Editing a minibinder against TcrA

The target is the bacterial transcriptional regulatory protein TcrA.

Target sequence: MVRILVVEDEAVLARALRRGLQAEGFAVDVAPDGESGLTLALDGDHDVVVLDLMLPGRSGIEILREMRAEEVWTPVLVLSAKDSDADVTRGLDVGADDYLPKPFAFTVLVARLRALLRRGAPPRPAVLRAGALTLDPATREVRRDGEPVELTTRETALLEHLMRRPGEVLTKVELRDHVWDAAGDDLNVVEVYVGYLRRKLGRSAVETVRGAGYRVVGR

Starting binder sequence: DERYEFDDLYIFASKRKNKDGDEILSIVFWNKKSGSRPLIIFRSIEDPKKKGKKKSLKKKLKRLIAFLRELIKNEKTFEKVVKVLRKIFKEFAQ

The predicted pose of the binder on its target:
């Protein structure tokens, strides 16, 4: 499920945005101020951020600048009360991916968010590829030889981590720690889930490197 | 703060100040039938220490009305919405 962070201090707007975006099938977190907004944005758990520039205390421009300085490339759609070219220029110069002036129709907001999700963070290879496999990070859609394959959330996360490092051998410890919480989880969980991927995607989808870990093809 | 209802439309207007003393007007338009999905979101932020607040609000009101002209097809509904917006903006300009 696509997760959106809305950074908006006005309760009426925040509620309207959350309810409307939830009705569109998104998971929505609301940060009501600049400090909580920055904290949640830096966590990297969201697929896109809707960011109001006019926040009390820490401004939206400051949040965006800090995100990019910390190498957090989550796509950002900026909402502005101002109509001026200066506000658009400042947002884009700092690293915003799109800009939506007020007033706006809610359907336009949804269309802009879906467009950002298709494009991904810059620079973005649009789709991860490994041999016959493709995975679109924006939609989480997985295909084998062009045909869709349904994976669970955990199966998709495991596959994505491997496919972001094509040809690289990843250890069971690294895969567990990235895909599962490290504490308390048995390393066998990685082996089990590699087995699930092989059943759904084919035996050659994930290679075992004995004594070292797993990889997907480097192509 | 203020809720207006007519035909199949709600208009909610909120007026507040932020920590910096800026005056903020927020307006959300809703179709009663859509329930969860707002139609239009508007916000204006005005610095009360700057001169020209009234002129700025006139410009923003004209822009909002032009925007709504494209979206509200029913002429009677549009005229009612404009009347409400003029009232809201006049009160906020105070």
């Amino acid at each position: 499920m696509v997760r959106i962070l809305v950074v908006e201090d006005e309760a009426v707007l925040a509620r309207a945005l959350r309810r409307g975006l939830q009705a569109e099938g998104f998971a929505v977190d609301v940060a009501p101020d600049g400090e909580s907004g920055l904290t949640l944005a830096l966590d990297g758990d969201h697929d896109v951020v809707v960011l109001d520039l006019m926040l009390p205390g820490r401004s939206g421009i400051e949040i965006l600048r800090e995100m990019r300085a910390e190498e957090v490339w989550t796509p950002v759609l900026v909402l502005s009360a101002k109509d001026s070219d200066a506000d658009v220029t400042r947002g884009l110069d700092v690293g915003a991916d799109d800009y939506l002036p007020k007033p706006f129709a809610f359907t336009v907001l949804v269309a802009r968010l879906r467009a950002l999700l298709r494009r991904g963070a810059p620079p973005r290879p649009a789709v991860l590829r490994a041999g016959a496999l493709t995975l679109d990070p924006a939609t989480r859609e997985v295909r084998r030889d062009g045909e869709p394959v349904e994976l669970t959330t955990r199966e998709t996360a495991l596959l994505e981590h491997l496919m972001r490092r094509p040809g690289e051998v990843l250890t069971k410890v690294e895969l567990r720690d990235h895909v599962w919480d490290a504490a308390g989880d048995d390393l066998n969980v990685v082996e089990v889930y590699v087995g699930y991927l092989r059943r759904k995607l084919g035996r050659s989808a994930v290679e075992t490197v004995r004594g070292a870990g797993y990889r997907v093809v480097g192509r | 703060d203020e809720r207006y209802e007519f035909d199949d439309l709600y208009i909610f207007a909120s007026k507040r100040k932020n920590k910096d003393g800026d005056e903020i007007l927020s307006i959300v338009f809703w179709n009663k039938k859509s329930g969860s999905r707002p139609l239009i979101i508007f916000r204006s932020i005005e610095d009360p220490k700057k001169k020209g607040k009234k002129k700025s609000l006139k410009k923003k009101l004209k822009r909002l009305i032009a925007f709504l002209r494209e979206l509200i097809k029913n002429e009677k509904t549009f005229e009612k919405v404009v009347k409400v917006l003029r009232k809201i903006f006049k009160e906020f300009a105070q």

Every structure and outcome here is a computed prediction, with no binding measurements behind it.

1. Is the S26G+R37W+L64F variant an improvement over the starting binder? Result: No, it is predicted to be a large step backward. In the starting design, our first parent, binder strand residue S26 touches target E10, and helix residue L64 rests against target P103. Binder loop residue R37 lies against target A23 and F106 and forms a salt bridge with E24. The variant cannot be placed reliably on the target, and no single edit can be blamed.

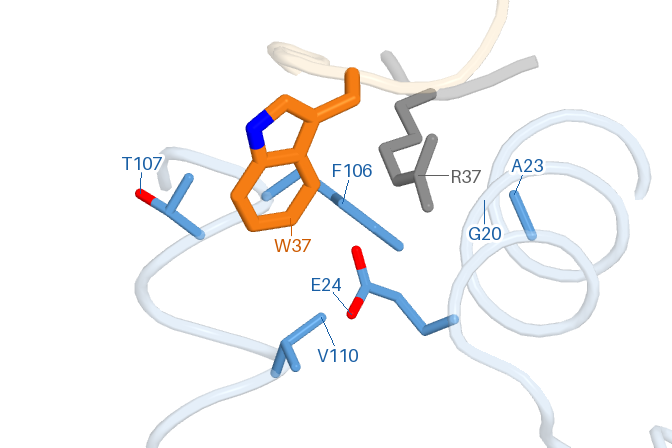
R37W near target A23, E24 and F106, with the old side chain gray, the new one orange and target residues blue. Only one of the repeated predictions is pictured each time, with dashes for its possible hydrogen bonds; the text follows the consensus of the predictions, so the two can differ.

2. Is binding impaired by F42H? Result: Yes, predicted binding is severely impaired. Binder strand residue F42 lies against target P103, whereas the histidine variant has no convincing bound arrangement. A smaller, more polar ring may be a poorer partner for the nonpolar proline.

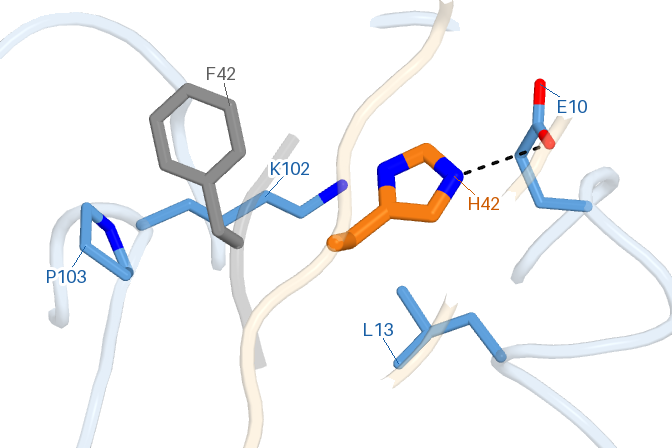
F42H with target K102 and P103.

3. Does P38A+R43D+R63S sacrifice binding strength? Result: Yes, predicted strength falls. Binder loop residue P38 contacts target A16 and F106. On the binder's strand, R43 forms salt bridges with target E8, D9 and D52, and on its helix, R63 pairs with target D83. Aspartate facing that acidic cluster could be repelled, but the variant's placement is too uncertain to check.

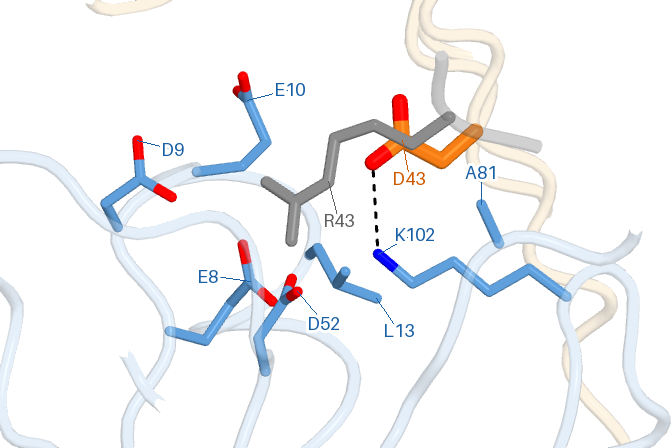
R43D with target E8, D9, D52 and K102.

4. Is L39Q+L64F an improvement over the parent? Result: No, the prediction is much worse. Binder L39 makes a backbone-to-backbone hydrogen bond with target F106, and binder L64 meets target P103. No dependable complex emerges for the variant. Glutamine could in principle keep the backbone bond, so the trouble may lie in side-chain fit at either position.

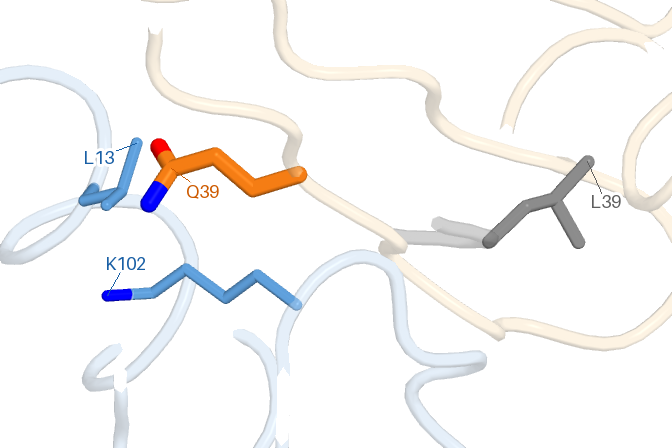
L39Q with target L13 and K102, the variant overlaid on the parent's pose.

5. Is binding impaired by R37M? Result: Yes, modelled binding is impaired. Methionine can offer neither binder R37's salt bridge to target E24 nor its hydrogen bond to the backbone of target A23, and the variant's position becomes uncertain. It may bring too little in exchange, though that does not show the charge is essential.

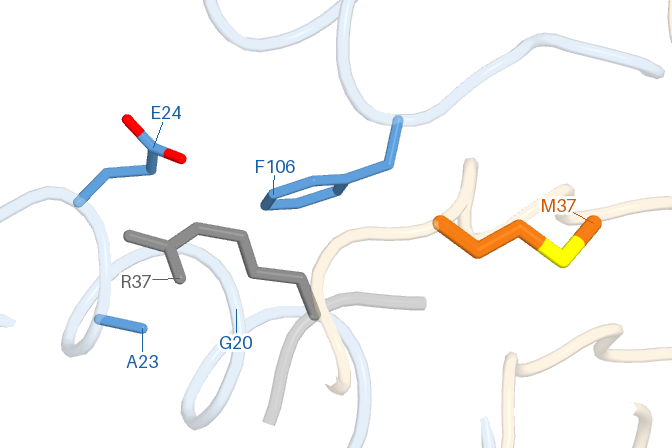
R37M with target A23, E24 and F106, the variant overlaid on the parent's pose.

6. Does S26G+S36A+F42I sacrifice binding strength? Result: Yes, strength is expected to drop. In the parent, binder S26 touches target E10 and binder F42 touches target P103. Binder loop residue S36 leans on target R19 and shares a backbone hydrogen bond with G20. The variant finds no reliable docking position. Glycine may loosen its strand and isoleucine lacks a flat ring, but these effects cannot be separated.

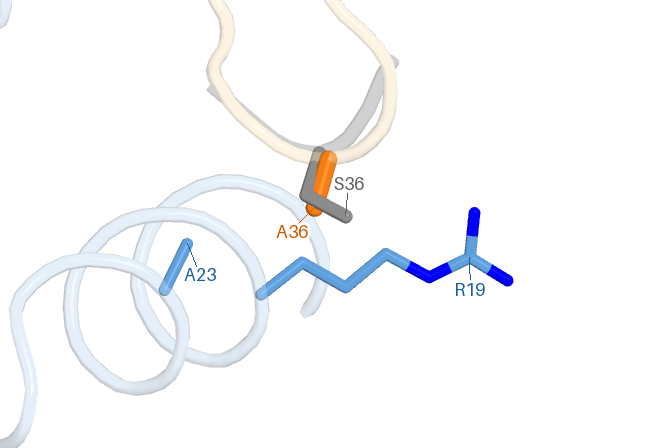
S36A with target R19 and A23.

7. Is R37I+R43Q+S44Y an improvement over the parent? Result: Yes, it is a predicted improvement and becomes the new parent. Binder I37 keeps contact with target A23 and F106 while giving up arginine's polar bonds. Binder Q43 stays against target L13 and loses the salt bridges, but it hydrogen-bonds to target K102, where arginine had placed one positive charge beside another. Relieving that repulsion may help, although no edit is tested alone. Neither serine nor tyrosine at binder position 44 makes lasting contact with the target.

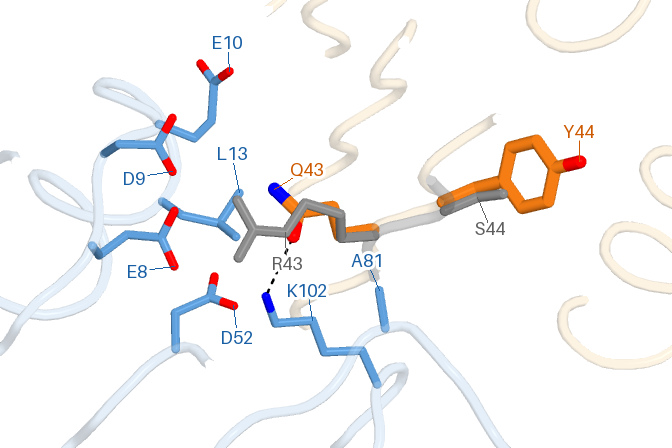
R43Q and S44Y with target E8, D9, L13, D52 and K102.

8. Is binding impaired by I24K+P38L+R63Y? Result: Yes, it is predicted to be impaired. Binder L38 loses proline's contacts with target A16 and F106, and binder Y63 trades the salt bridge to target D83 for contact with P103. Binder strand position 24 only grazes the target before and after. The whole binder shifts: its L39 takes over target A16 and F106, while its S14, V28 and I37 leave target V12, A16 and A23, respectively. The new contacts apparently do not make up for the old.

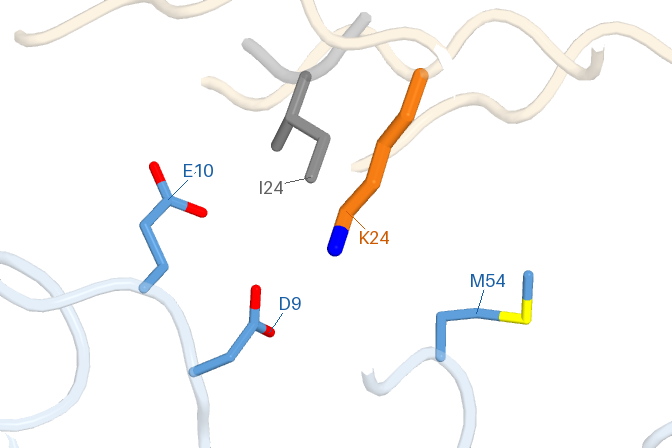
I24K with target D9, E10 and M54.

9. Does I40F+I41G sacrifice binding strength? Result: Yes, a great deal of predicted strength is lost. Binder I40 only brushes the target, but its strand neighbor I41 nestles against target L13, L17 and F104 and hydrogen-bonds to F104 through the backbone. The variant has no trustworthy placement. Glycine would leave that hydrophobic patch uncovered, a plausible cause, though the bulkier F40 may contribute.

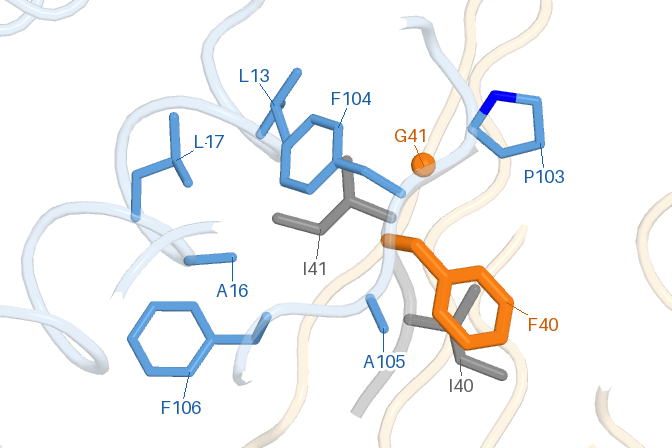
I40F and I41G with target L13, L17, P103 and F104.

10. Is S26G+I41M an improvement over the parent? Result: No, it is a major step backward in the prediction. Binder S26 loses the side chain that meets target E10, and binder I41 becomes a flexible, unbranched residue. How the variant would sit is unresolved. Being hydrophobic may not be enough beside target L13, L17 and F104, but S26G also accompanies earlier losses and could be responsible.

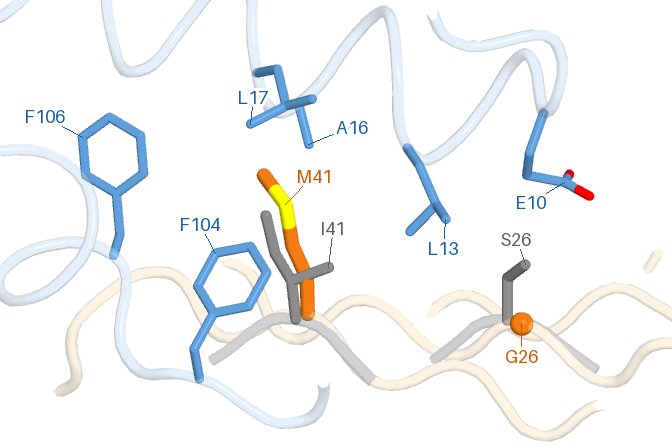
S26G and I41M with target E10, L13, L17 and F104.

11. Is binding impaired by D22E+P38L? Result: Yes, computed binding is heavily impaired. Binder strand residue D22 has no persistent target contact, whereas binder P38 sits against target A16 and F106. The variant yields no credible complex. Every variant replacing this proline has fared worse, suggesting that its rigid ring shapes the loop to fit, although it is never changed alone.

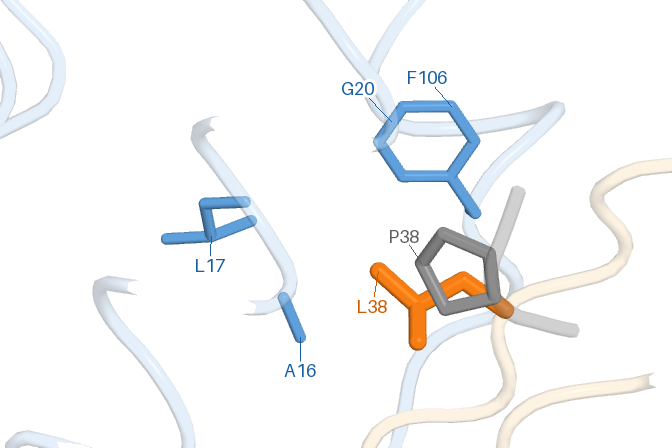
P38L with target A16, L17, G20 and F106.

12. Does S14D+W30M+Q43E sacrifice binding strength? Result: Yes, modelled strength declines. Binder strand residue S14 touches target V12, but D14 brings a negative charge close to target E10. On the next binder strand, M30 loses tryptophan's contacts with target A16 and R19. Binder E43 gains a salt bridge to target K102 but sits near the acidic E8 and D52. Binder V28 and I37 also lose target A16 and F106, respectively. Repulsion and lost packing probably outweigh the new bridge.

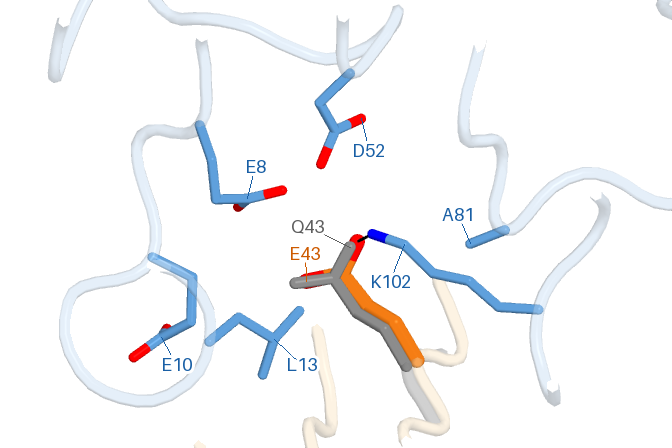
Q43E with target E8, A81, D52 and K102.

13. Is S56R an improvement over the parent? Result: Yes, predicted binding improves, and the edit is carried forward. Position 56 lies in a binder helix and makes no sustained target contact as either serine or arginine. Elsewhere, binder V28 gains contact with target V12. The contacts do not explain how the edit helps, so its effect may be indirect.

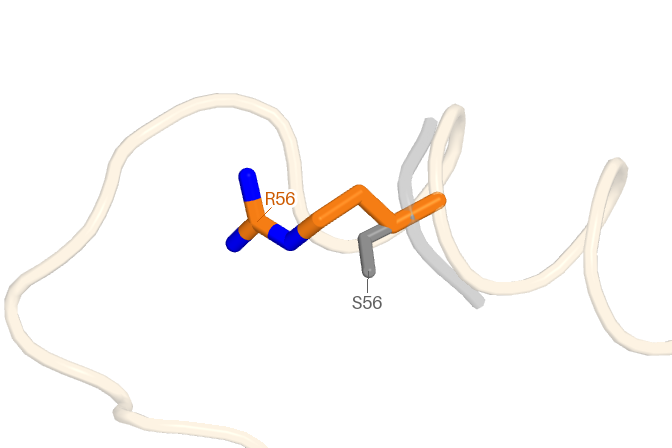
S56R, with no target residue close enough to be drawn.

14. Is binding impaired by G35Q+F67L? Result: Not at all; predicted binding is greatly enhanced, making this the parent. Binder loop position 35 stays clear of steady target contact, and binder helix residue L67 meets target P103 and F104 just as phenylalanine does. Binder P38 gains contact with target G20. Meanwhile, binder S14 and S36 lose their hydrogen bonds to target E10 and G20, respectively, and binder I37 leaves target F106. A smaller side chain at 67 or a less flexible loop might improve the fit, but the contacts do not account for so large a gain.

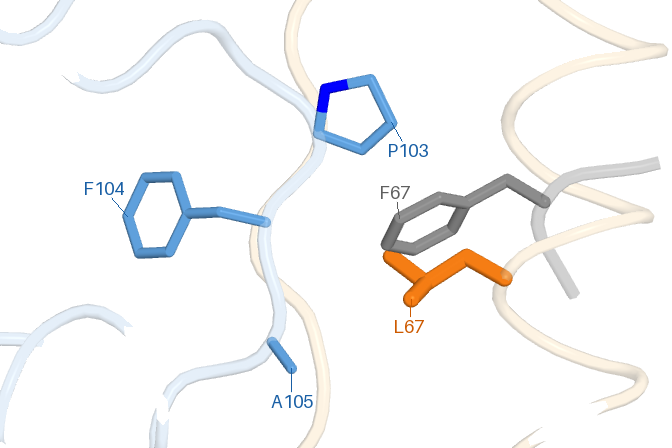
F67L with target P103, F104 and A105.

15. Does S36D+I40V+F42H sacrifice binding strength? Result: Yes, some predicted strength is sacrificed. Binder positions 36 and 40 skim the target before and after, and binder H42 keeps the contact with target P103. Binder I37 and Q43 even gain packing against target F106 and K102, respectively. The contacts leave the decline unexplained, though it agrees with the earlier loss from F42H alone.

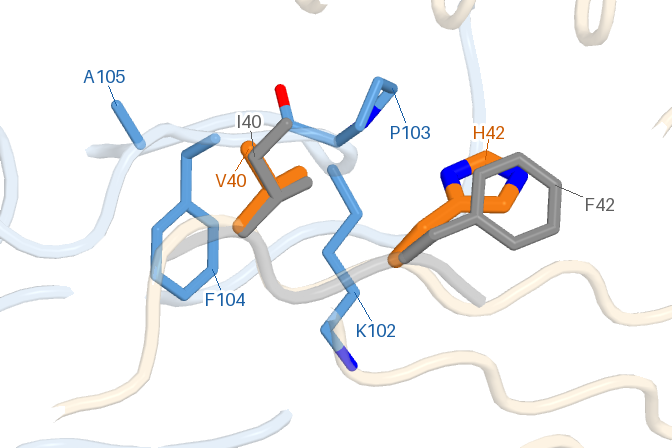
I40V and F42H with target K102, P103, F104 and A105.

16. Is S26G+I41L+L67F an improvement over the parent? Result: No, it is predicted to be far worse. The edits remove binder S26's side chain beside target E10, reshape binder I41 against target L13, L17 and F104, and restore the larger ring beside target P103. The variant cannot be docked with confidence. Isoleucine's branching may matter, but either accompanying edit could also cause the loss.

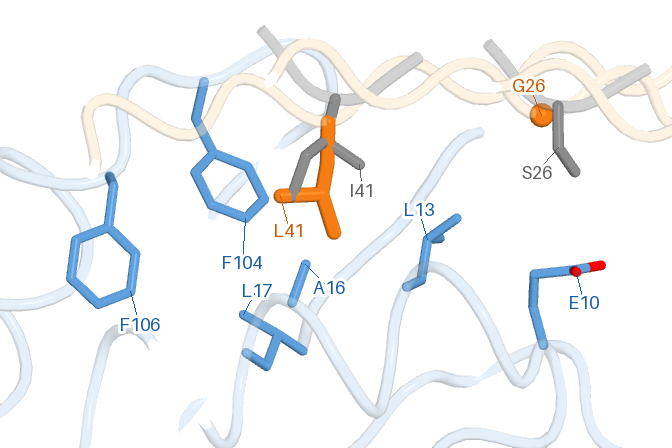
S26G and I41L with target E10, L13, L17 and F104.

The best design overall is variant 14, which carries G35Q+R37I+R43Q+S44Y+S56R+F67L. Its predicted binding is far better than that of the starting binder, and its interface is modelled with confidence.

Final binder sequence: DERYEFDDLYIFASKRKNKDGDEILSIVFWNKKSQSIPLIIFQYIEDPKKKGKKKRLKKKLKRLIALLRELIKNEKTFEKVVKVLRKIFKEFAQ

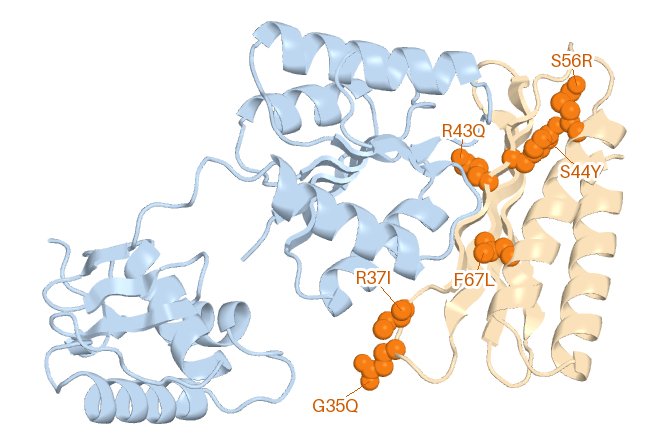
The final complex, with the target pale blue, the binder pale orange and side chains that differ from the start as orange spheres.

What does TcrA want from a binder? The predictions favor a strand that hydrogen-bonds to the backbone of target F104 and F106 through binder I41 and L39, surrounded by well-fitted nonpolar side chains. Binder I41 covers target L13, L17 and F104, while binder F42, L64 and L67 gather around target P103. Binder P38, I37, V28 and W30 cover the target helix from V12 to A23, and binder I45 reaches target M54 and A81.

At the polar sites, the predictions favor neutral glutamine at binder position 43, between the target's acidic cluster and K102. They retain positive side chains facing target acids: binder R16 by D9 and E10, and binder K60 and R63 by D83.

The predictions disfavor histidine at binder position 42 and methionine in place of R37. With less certainty, because these edits come in combinations, they also argue against acids at binder positions 14 and 43, glycine at 26, phenylalanine at 64, and replacing P38 or I41.